# Swapping side chains on a minibinder against a GNAT acetyltransferase

The starting design is a 63-residue minibinder that rests one helix and the following loop against a GNAT family N-acetyltransferase from Gammaproteobacteria. All structures and binding outcomes here come from computation, not from measurement.

Target sequence: MNLRKFVAQDSTEVISWFSTEKESLLWGGWMFGWPLSETEMVNRSQLPEVEFMVLSSGNNKLGFIELQHISETEIRLCRIVINPEYRGLGYGRGLIALSIAEVRKREQFKIATLAVFAENVAAYNCYKSYGFISVDKEPKFREFNGLKWPLLQMETAL

Starting design: VDFSKLTIEQLISYIAYFSRFLAKYLKRKAAGIVENDPDYATEEQIREFIRRAKKELRKKLAQ

Folding the sequences together gives this model.
Amino acid sequence: MNLRKFVAQDSTEVISWFSTEKESLLWGGWMFGWPLSETEMVNRSQLPEVEFMVLSSGNNKLGFIELQHISETEIRLCRIVINPEYRGLGYGRGLIALSIAEVRKREQFKIATLAVFAENVAAYNCYKSYGFISVDKEPKFREFNGLKWPLLQMETAL
Amino acid sequence: VDFSKLTIEQLISYIAYFSRFLAKYLKRKAAGIVENDPDYATEEQIREFIRRAKKELRKKLAQ
Repeated sequence: MNLRKFVAQDSTEVISWFSTEKESLLWGGWMFGWPLSETEMVNRSQLPEVEFMVLSSGNNKLGFIELQHISETEIRLCRIVINPEYRGLGYGRGLIALSIAEVRKREQFKIATLAVFAENVAAYNCYKSYGFISVDKEPKFREFNGLKWPLLQMETAL
Repeated sequence: VDFSKLTIEQLISYIAYFSRFLAKYLKRKAAGIVENDPDYATEEQIREFIRRAKKELRKKLAQ
């Protein structure tokens, strides 16, 4: 199991991991549209401040993460998703562990940030185990069909 | 982002990306959907990205 850079050919499979508009909006926001656009995903992957990474094992794609360069010293972990066929097997924790290790290895960044849905206690506890703490910032949320899903903002020193 | 390190092609792509992004953002904002979205790009940030990229593109094209 390793974390590798996304390539354009990965877009078709990553898009296939989402079966509903709600699912895609909670993951990616309005970035890629619905149905999810391969072109928009590839275009975003080419931005200099954006890195898409794939969690892989052999020929299997297990998960995806976006690493967003907020500044010279801050990196945001976002758009985290596990392939539905591999959920409930601990790969979500593995993806986070490898992403944090990669970011620390680079020695460029002083802080990692993320947002986690308030209702996702398992993910929240996972991030706490890597030293992330909740921060008191302006409330954020995703919205679908008039319903809001609040996000907790967290950070850790690198 | 250091726009001075981007090629002309990269600057064109960057401008195109954020111009489409801005159009989508304004449409959703008018519908009241994108308020306090977790993505870092506010309307002002999106417009600033476009402005800076265009300025650098004009500079490179004049060389």

Along the binder's first helix, Tyr14, Tyr17 and Phe18 gather around target Leu47, while Arg20 and Lys24 form salt bridges with target Glu40. Binder Phe21, Tyr25 and Arg28 lie against target Trp30. In the binder's loop, Asn36 pairs its backbone with that of target Phe141, and Asp37 and Asp39 meet target arginines.

Each mutant is made from, and compared with, the best design so far, called the parent sequence. Swaps always refer to binder residues.

## Y14R/V34A

Tyr14 touches target Leu47 and Pro48 and hydrogen-bonds to Glu49, whereas Val34 has no lasting contact. The mutant ranks worse and is set aside. It has no reliable pose, but arginine may be a poor substitute for a flat ring on this nonpolar patch.

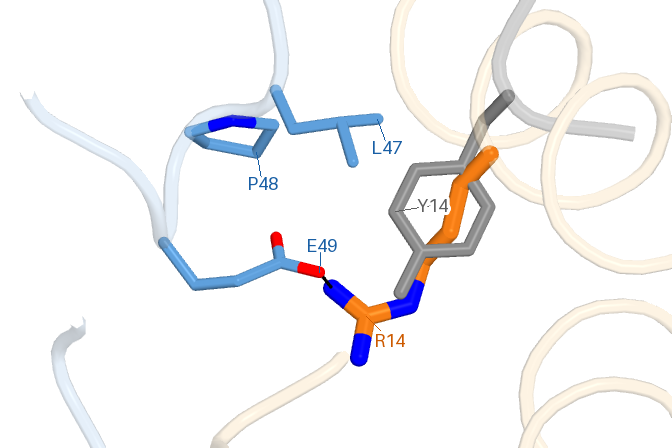
Y14R beside target Leu47, Pro48 and Glu49, with the old side chain gray, the new one orange and target residues blue. In every panel, a dashed line is a polar contact in that particular model; some don't hold up in repeat predictions, and the text doesn't count them.

## V34F

Here the only change is to Val34, a loop residue with no steady partner on the target. The swap is predicted to be highly damaging, and the binder's placement becomes uncertain. Lost contacts cannot explain this; perhaps the bulky ring disturbs the loop's shape.

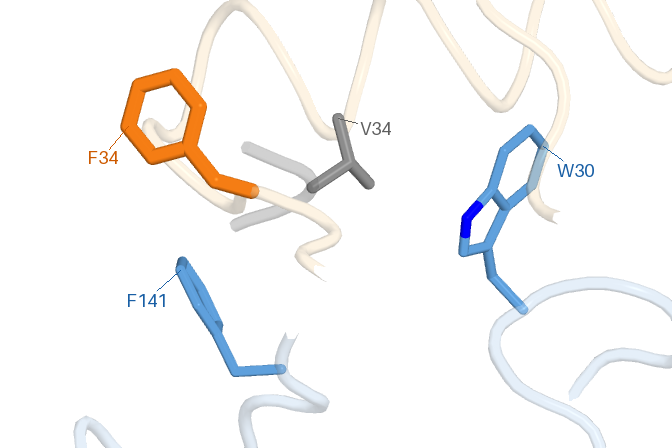
V34F overlaid on the parent's pose, near target Trp30 and Phe141.

## Y25L/D39F

Tyr25 leans on target Trp30, while Asp39 touches target Met31 and forms salt bridges with Arg76, Arg79 and Arg142. This mutant is far inferior by the score and yields no dependable pose. Replacing a carboxylate with a hydrophobic ring among arginines is the likelier cause, though neither swap is tested alone.

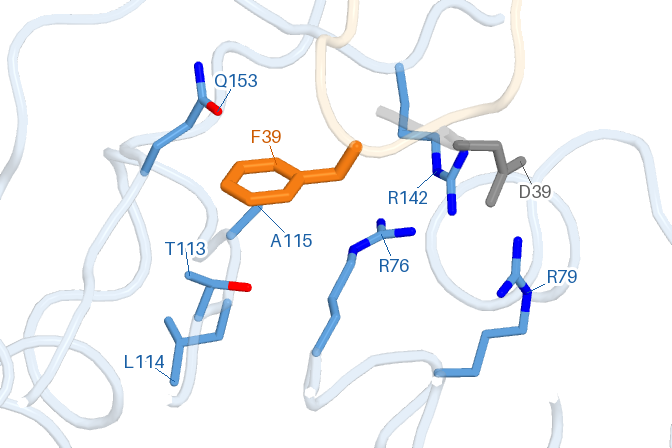
D39F overlaid on the parent's pose, among target Arg76, Arg79 and Arg142.

## N36K/P38T

Asn36 lies against target Phe141, backbone bonded to backbone, and Pro38 touches target Leu151. Together the swaps are predicted to weaken binding greatly. No clear pose emerges. Losing proline may loosen the loop, and lysine brings positive charge toward an already basic surface.

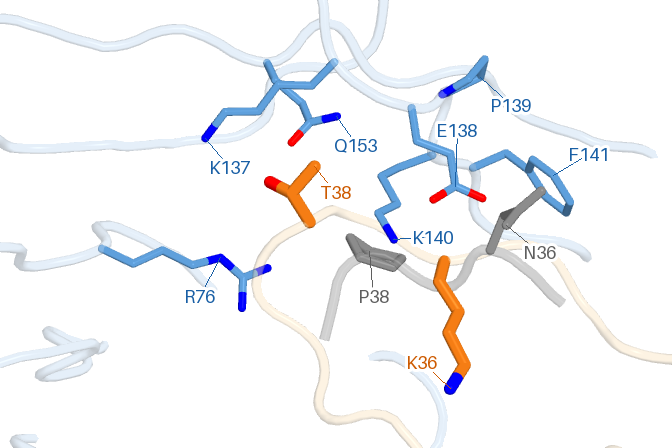
N36K/P38T overlaid on the parent's pose, near target Arg76, Lys140 and Phe141.

## N36F/Y40E

Asn36, the partner of target Phe141, now changes along with Tyr40, which only grazes target Arg44, Glu49 and Gln68. The mutant underperforms badly in silico and cannot be placed with confidence. The loop may need a small polar residue at position 36, although the new glutamate could also be responsible.

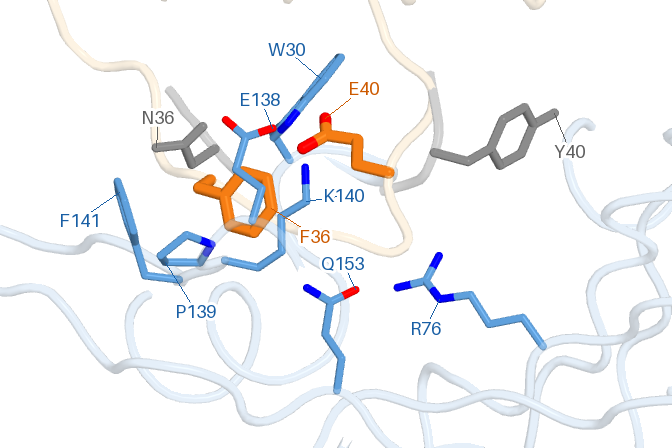
N36F/Y40E overlaid on the parent's pose, near target Trp30, Arg76 and Phe141.

## Y14F/E35D

These swaps remove the hydroxyl of Tyr14, which hydrogen-bonds to target Glu49, and shorten Glu35, which brushes target Phe141. The pair ranks far worse, so the starting design remains the parent sequence. Without a trustworthy pose, loss of the hydrogen bond is only a plausible explanation.

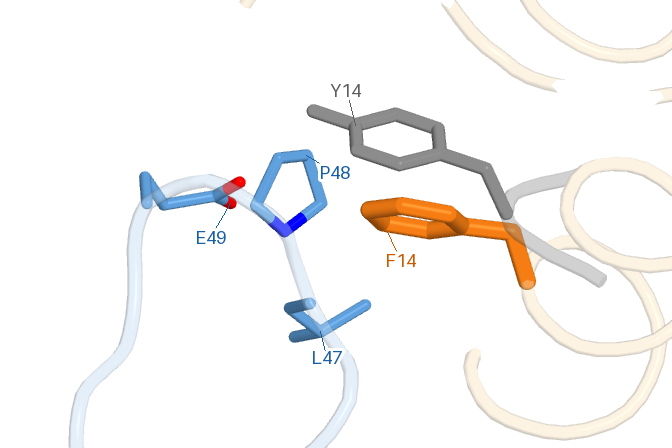
Y14F beside target Leu47, Pro48 and Glu49.

## Y40H

Tyr40, in glancing contact with target Arg44, Glu49 and Gln68, becomes histidine. The mutant is far superior by the score and becomes the parent sequence.

His40 hydrogen-bonds to target Trp30 and nestles against Trp30 and Met31. Nearby, binder Asp37 gains packing with target Arg142, and Pro38 with target Lys140. Asp39 gains a backbone hydrogen bond to target Gln68, while giving up its Met31 contact and Arg79 salt bridge. The smaller polar ring probably lets the whole loop settle more snugly.

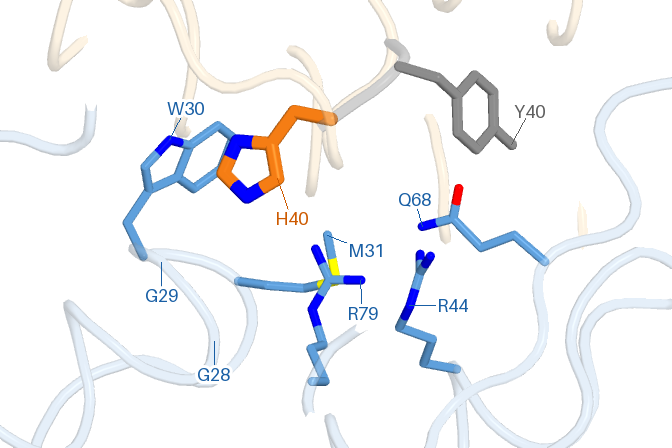
Y40H among target Trp30, Met31, Arg44 and Gln68.

## F18N/D39Q

Phe18 covers target Leu47. Asp39 forms salt bridges with target Arg76 and Arg142, touches Cys78, and bonds through its backbone to Gln68 and Arg79. Binding is predicted to weaken sharply.

Asn18 finds no stable partner. Gln39 keeps the Gln68 bond and touches Cys78 and Arg79, but forms no salt bridges. Binder Tyr14 also loses its bond to target Glu49. Both lost charge pairing and lost packing could contribute.

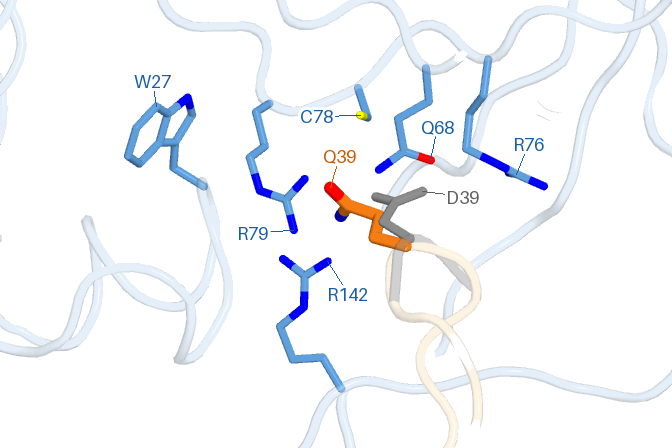
D39Q among target Gln68, Arg76, Cys78, Arg79 and Arg142.

## V1K/P38F

Val1 rests on target Pro48 and Glu49, and Pro38 on target Lys140 and Leu151. The mutant ranks far below the parent sequence, with no well-defined pose. As with P38T, a loop deprived of proline's rigidity is a reasonable suspect, but the accompanying swap clouds the reading.

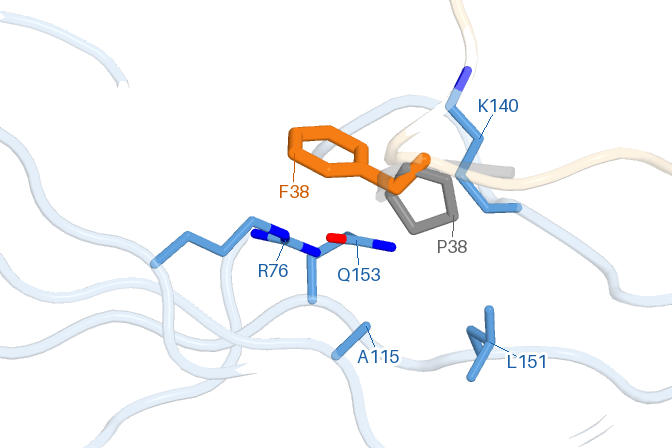
P38F near target Ala115, Lys140 and Leu151.

## I12R/F21L

In the first helix, Ile12 makes no persistent target contact, while Phe21 touches target Trp30 and Met31. This mutant outperforms the parent sequence in silico, and both swaps are carried forward.

Arg12 stays off the interface, Leu21 touches only Trp30, and binder His40 loses its hydrogen bond to that tryptophan. The contacts do not explain the gain. Leucine may fit more easily, or arginine may suit an exposed position.

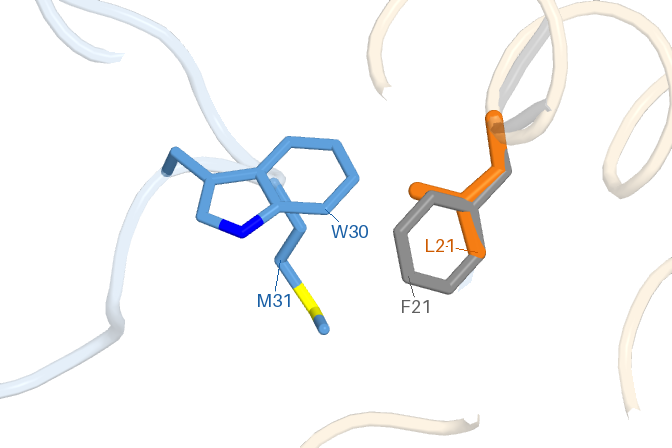
F21L beside target Trp30 and Met31.

## H40Y/Q45E

His40, lying against target Trp30 and Met31, returns to tyrosine, and Gln45, on the second helix with no steady contact, becomes glutamate. The result is inferior by the score. Tyr40 hydrogen-bonds to the backbone of target Gly28 and Gly29 and keeps Met31, but leaves Trp30. This fits the earlier preference for histidine, though Glu45, still off the interface, may contribute.

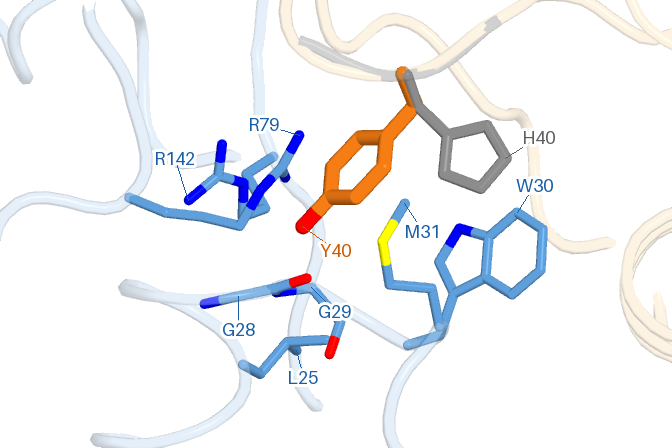
H40Y near target Gly28, Gly29, Trp30 and Met31.

## Y17R/P38Q

Tyr17 spans target Asn43, Arg44 and Leu47 and hydrogen-bonds to Arg44; Pro38 contacts target Lys140 and Leu151. The combination is predicted to be severely damaging, and its pose is unresolved. Arg17 might be repelled by target Arg44, and the loop again lacks its proline.

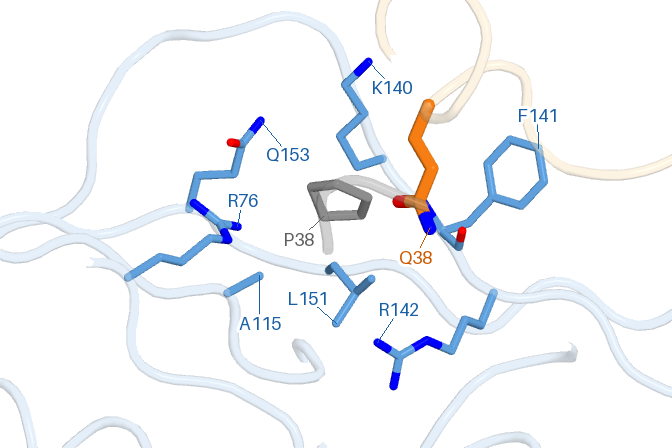
P38Q overlaid on the parent's pose, near target Arg76, Lys140 and Leu151.

## V1N/V34K

Val1 sits on target Pro48 and Glu49, while Val34 skims target Phe141 and Glu143. The mutant ranks worse. Asn1 hardly reaches Glu49, and Lys34 remains as peripheral as valine. Losing a small nonpolar contact with Pro48 may account for the decline.

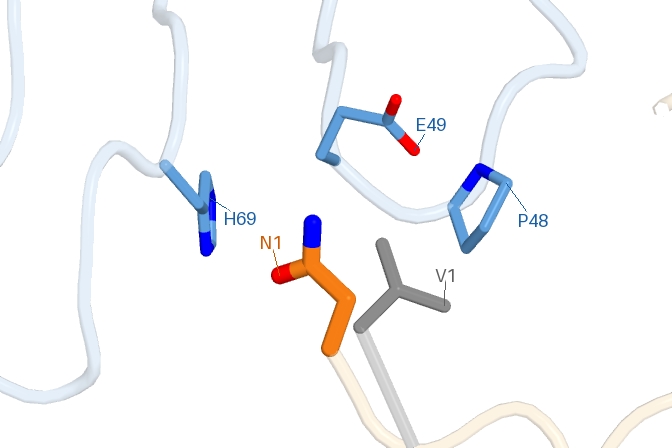
V1N near target Pro48, Glu49 and His69.

## F18R/N36Y

Phe18 contacts target Leu47. Asn36, besides pairing with target Phe141, now hydrogen-bonds to target Lys140 and the Pro139 backbone. In silico, this mutant underperforms by a wide margin.

Arg18 trades Leu47 for a salt bridge with target Glu49, and Tyr36 retains only the Phe141 contacts. Binder Tyr17 loses its bond to target Arg44, although His40 regains one to target Trp30. The new polar interactions apparently cannot repay the losses.

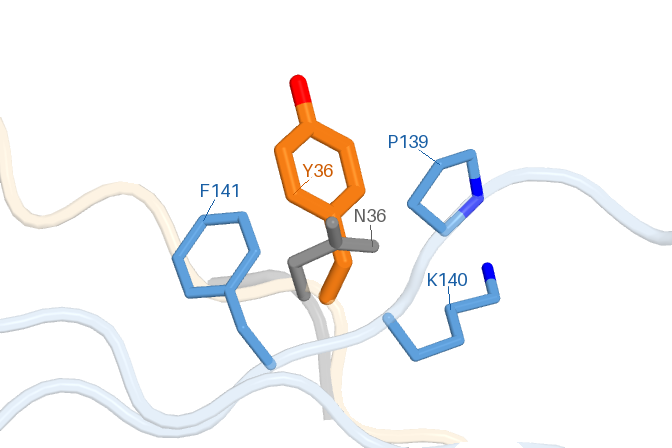
N36Y beside target Pro139, Lys140 and Phe141.

## L21E/H40Y

Leu21 and His40 both press against target Trp30, with His40 also reaching Met31. These swaps are predicted to weaken binding and are dropped. Glu21 lands near the like charge of target Glu40, and Tyr40 touches only Met31. Binder Lys24 and Tyr25 leave Trp30 as Ile33 picks it up. Charge repulsion and disturbed packing around the tryptophan are both likely costs.

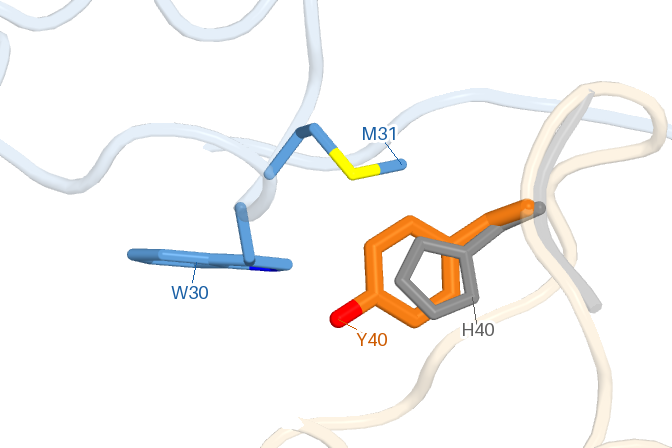
H40Y beside target Trp30 and Met31.

## Y25I/F49K

Tyr25 lies on target Trp30, and binder Phe49, in the second helix, has no regular target contact. The mutant ranks better, and both swaps are kept.

Ile25 preserves the Trp30 contact, while Lys49 forms a salt bridge with target Glu49. Binder Phe18 also reaches Glu49, and Pro38 gains a backbone bond to target Arg76 as Asp39 loses one to Arg79. The added charge pair is an appealing explanation, but its effect cannot be separated from that of isoleucine.

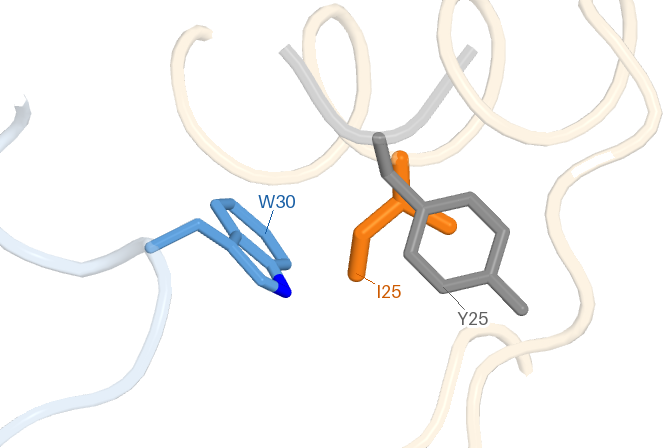
Y25I beside target Trp30.

## I12R/F21L/Y25I/Y40H/F49K

The best design overall carries these five swaps. It ranks far better than the start, and its interface is predicted with confidence.

Final design: VDFSKLTIEQLRSYIAYFSRLLAKILKRKAAGIVENDPDHATEEQIREKIRRAKKELRKKLAQ

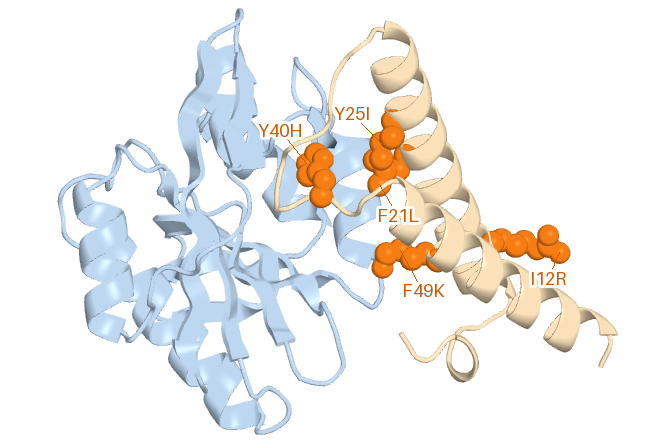
The final complex, with the target pale blue, the binder pale orange and side chains that differ from the start as orange spheres.

## What this target wants from a binder

In the binder's loop, the predictions favor Asn36 against target Phe141, a rigid Pro38 beside Leu151, and aspartates at 37 and 39 facing the target's arginines. Histidine at 40, next to target Trp30 and Met31, is the only gain traced to a single swap.

On the first helix, they favor aromatic rings at 14, 17 and 18 around target Leu47, with tyrosines at 14 and 17 supplying hydrogen bonds. Nonpolar side chains at 21 and 25 cover target Trp30, and leucine and isoleucine suffice. Binder Arg20 and Lys49 complement target Glu40 and Glu49, while Val1 covers target Pro48.

The predictions disfavor phenylalanine at binder position 34. On the less certain evidence of paired swaps, they also argue against replacing Pro38, enlarging Asn36, neutralizing Asp39, putting an acid at 21, or trading the rings around target Leu47 for polar or charged side chains.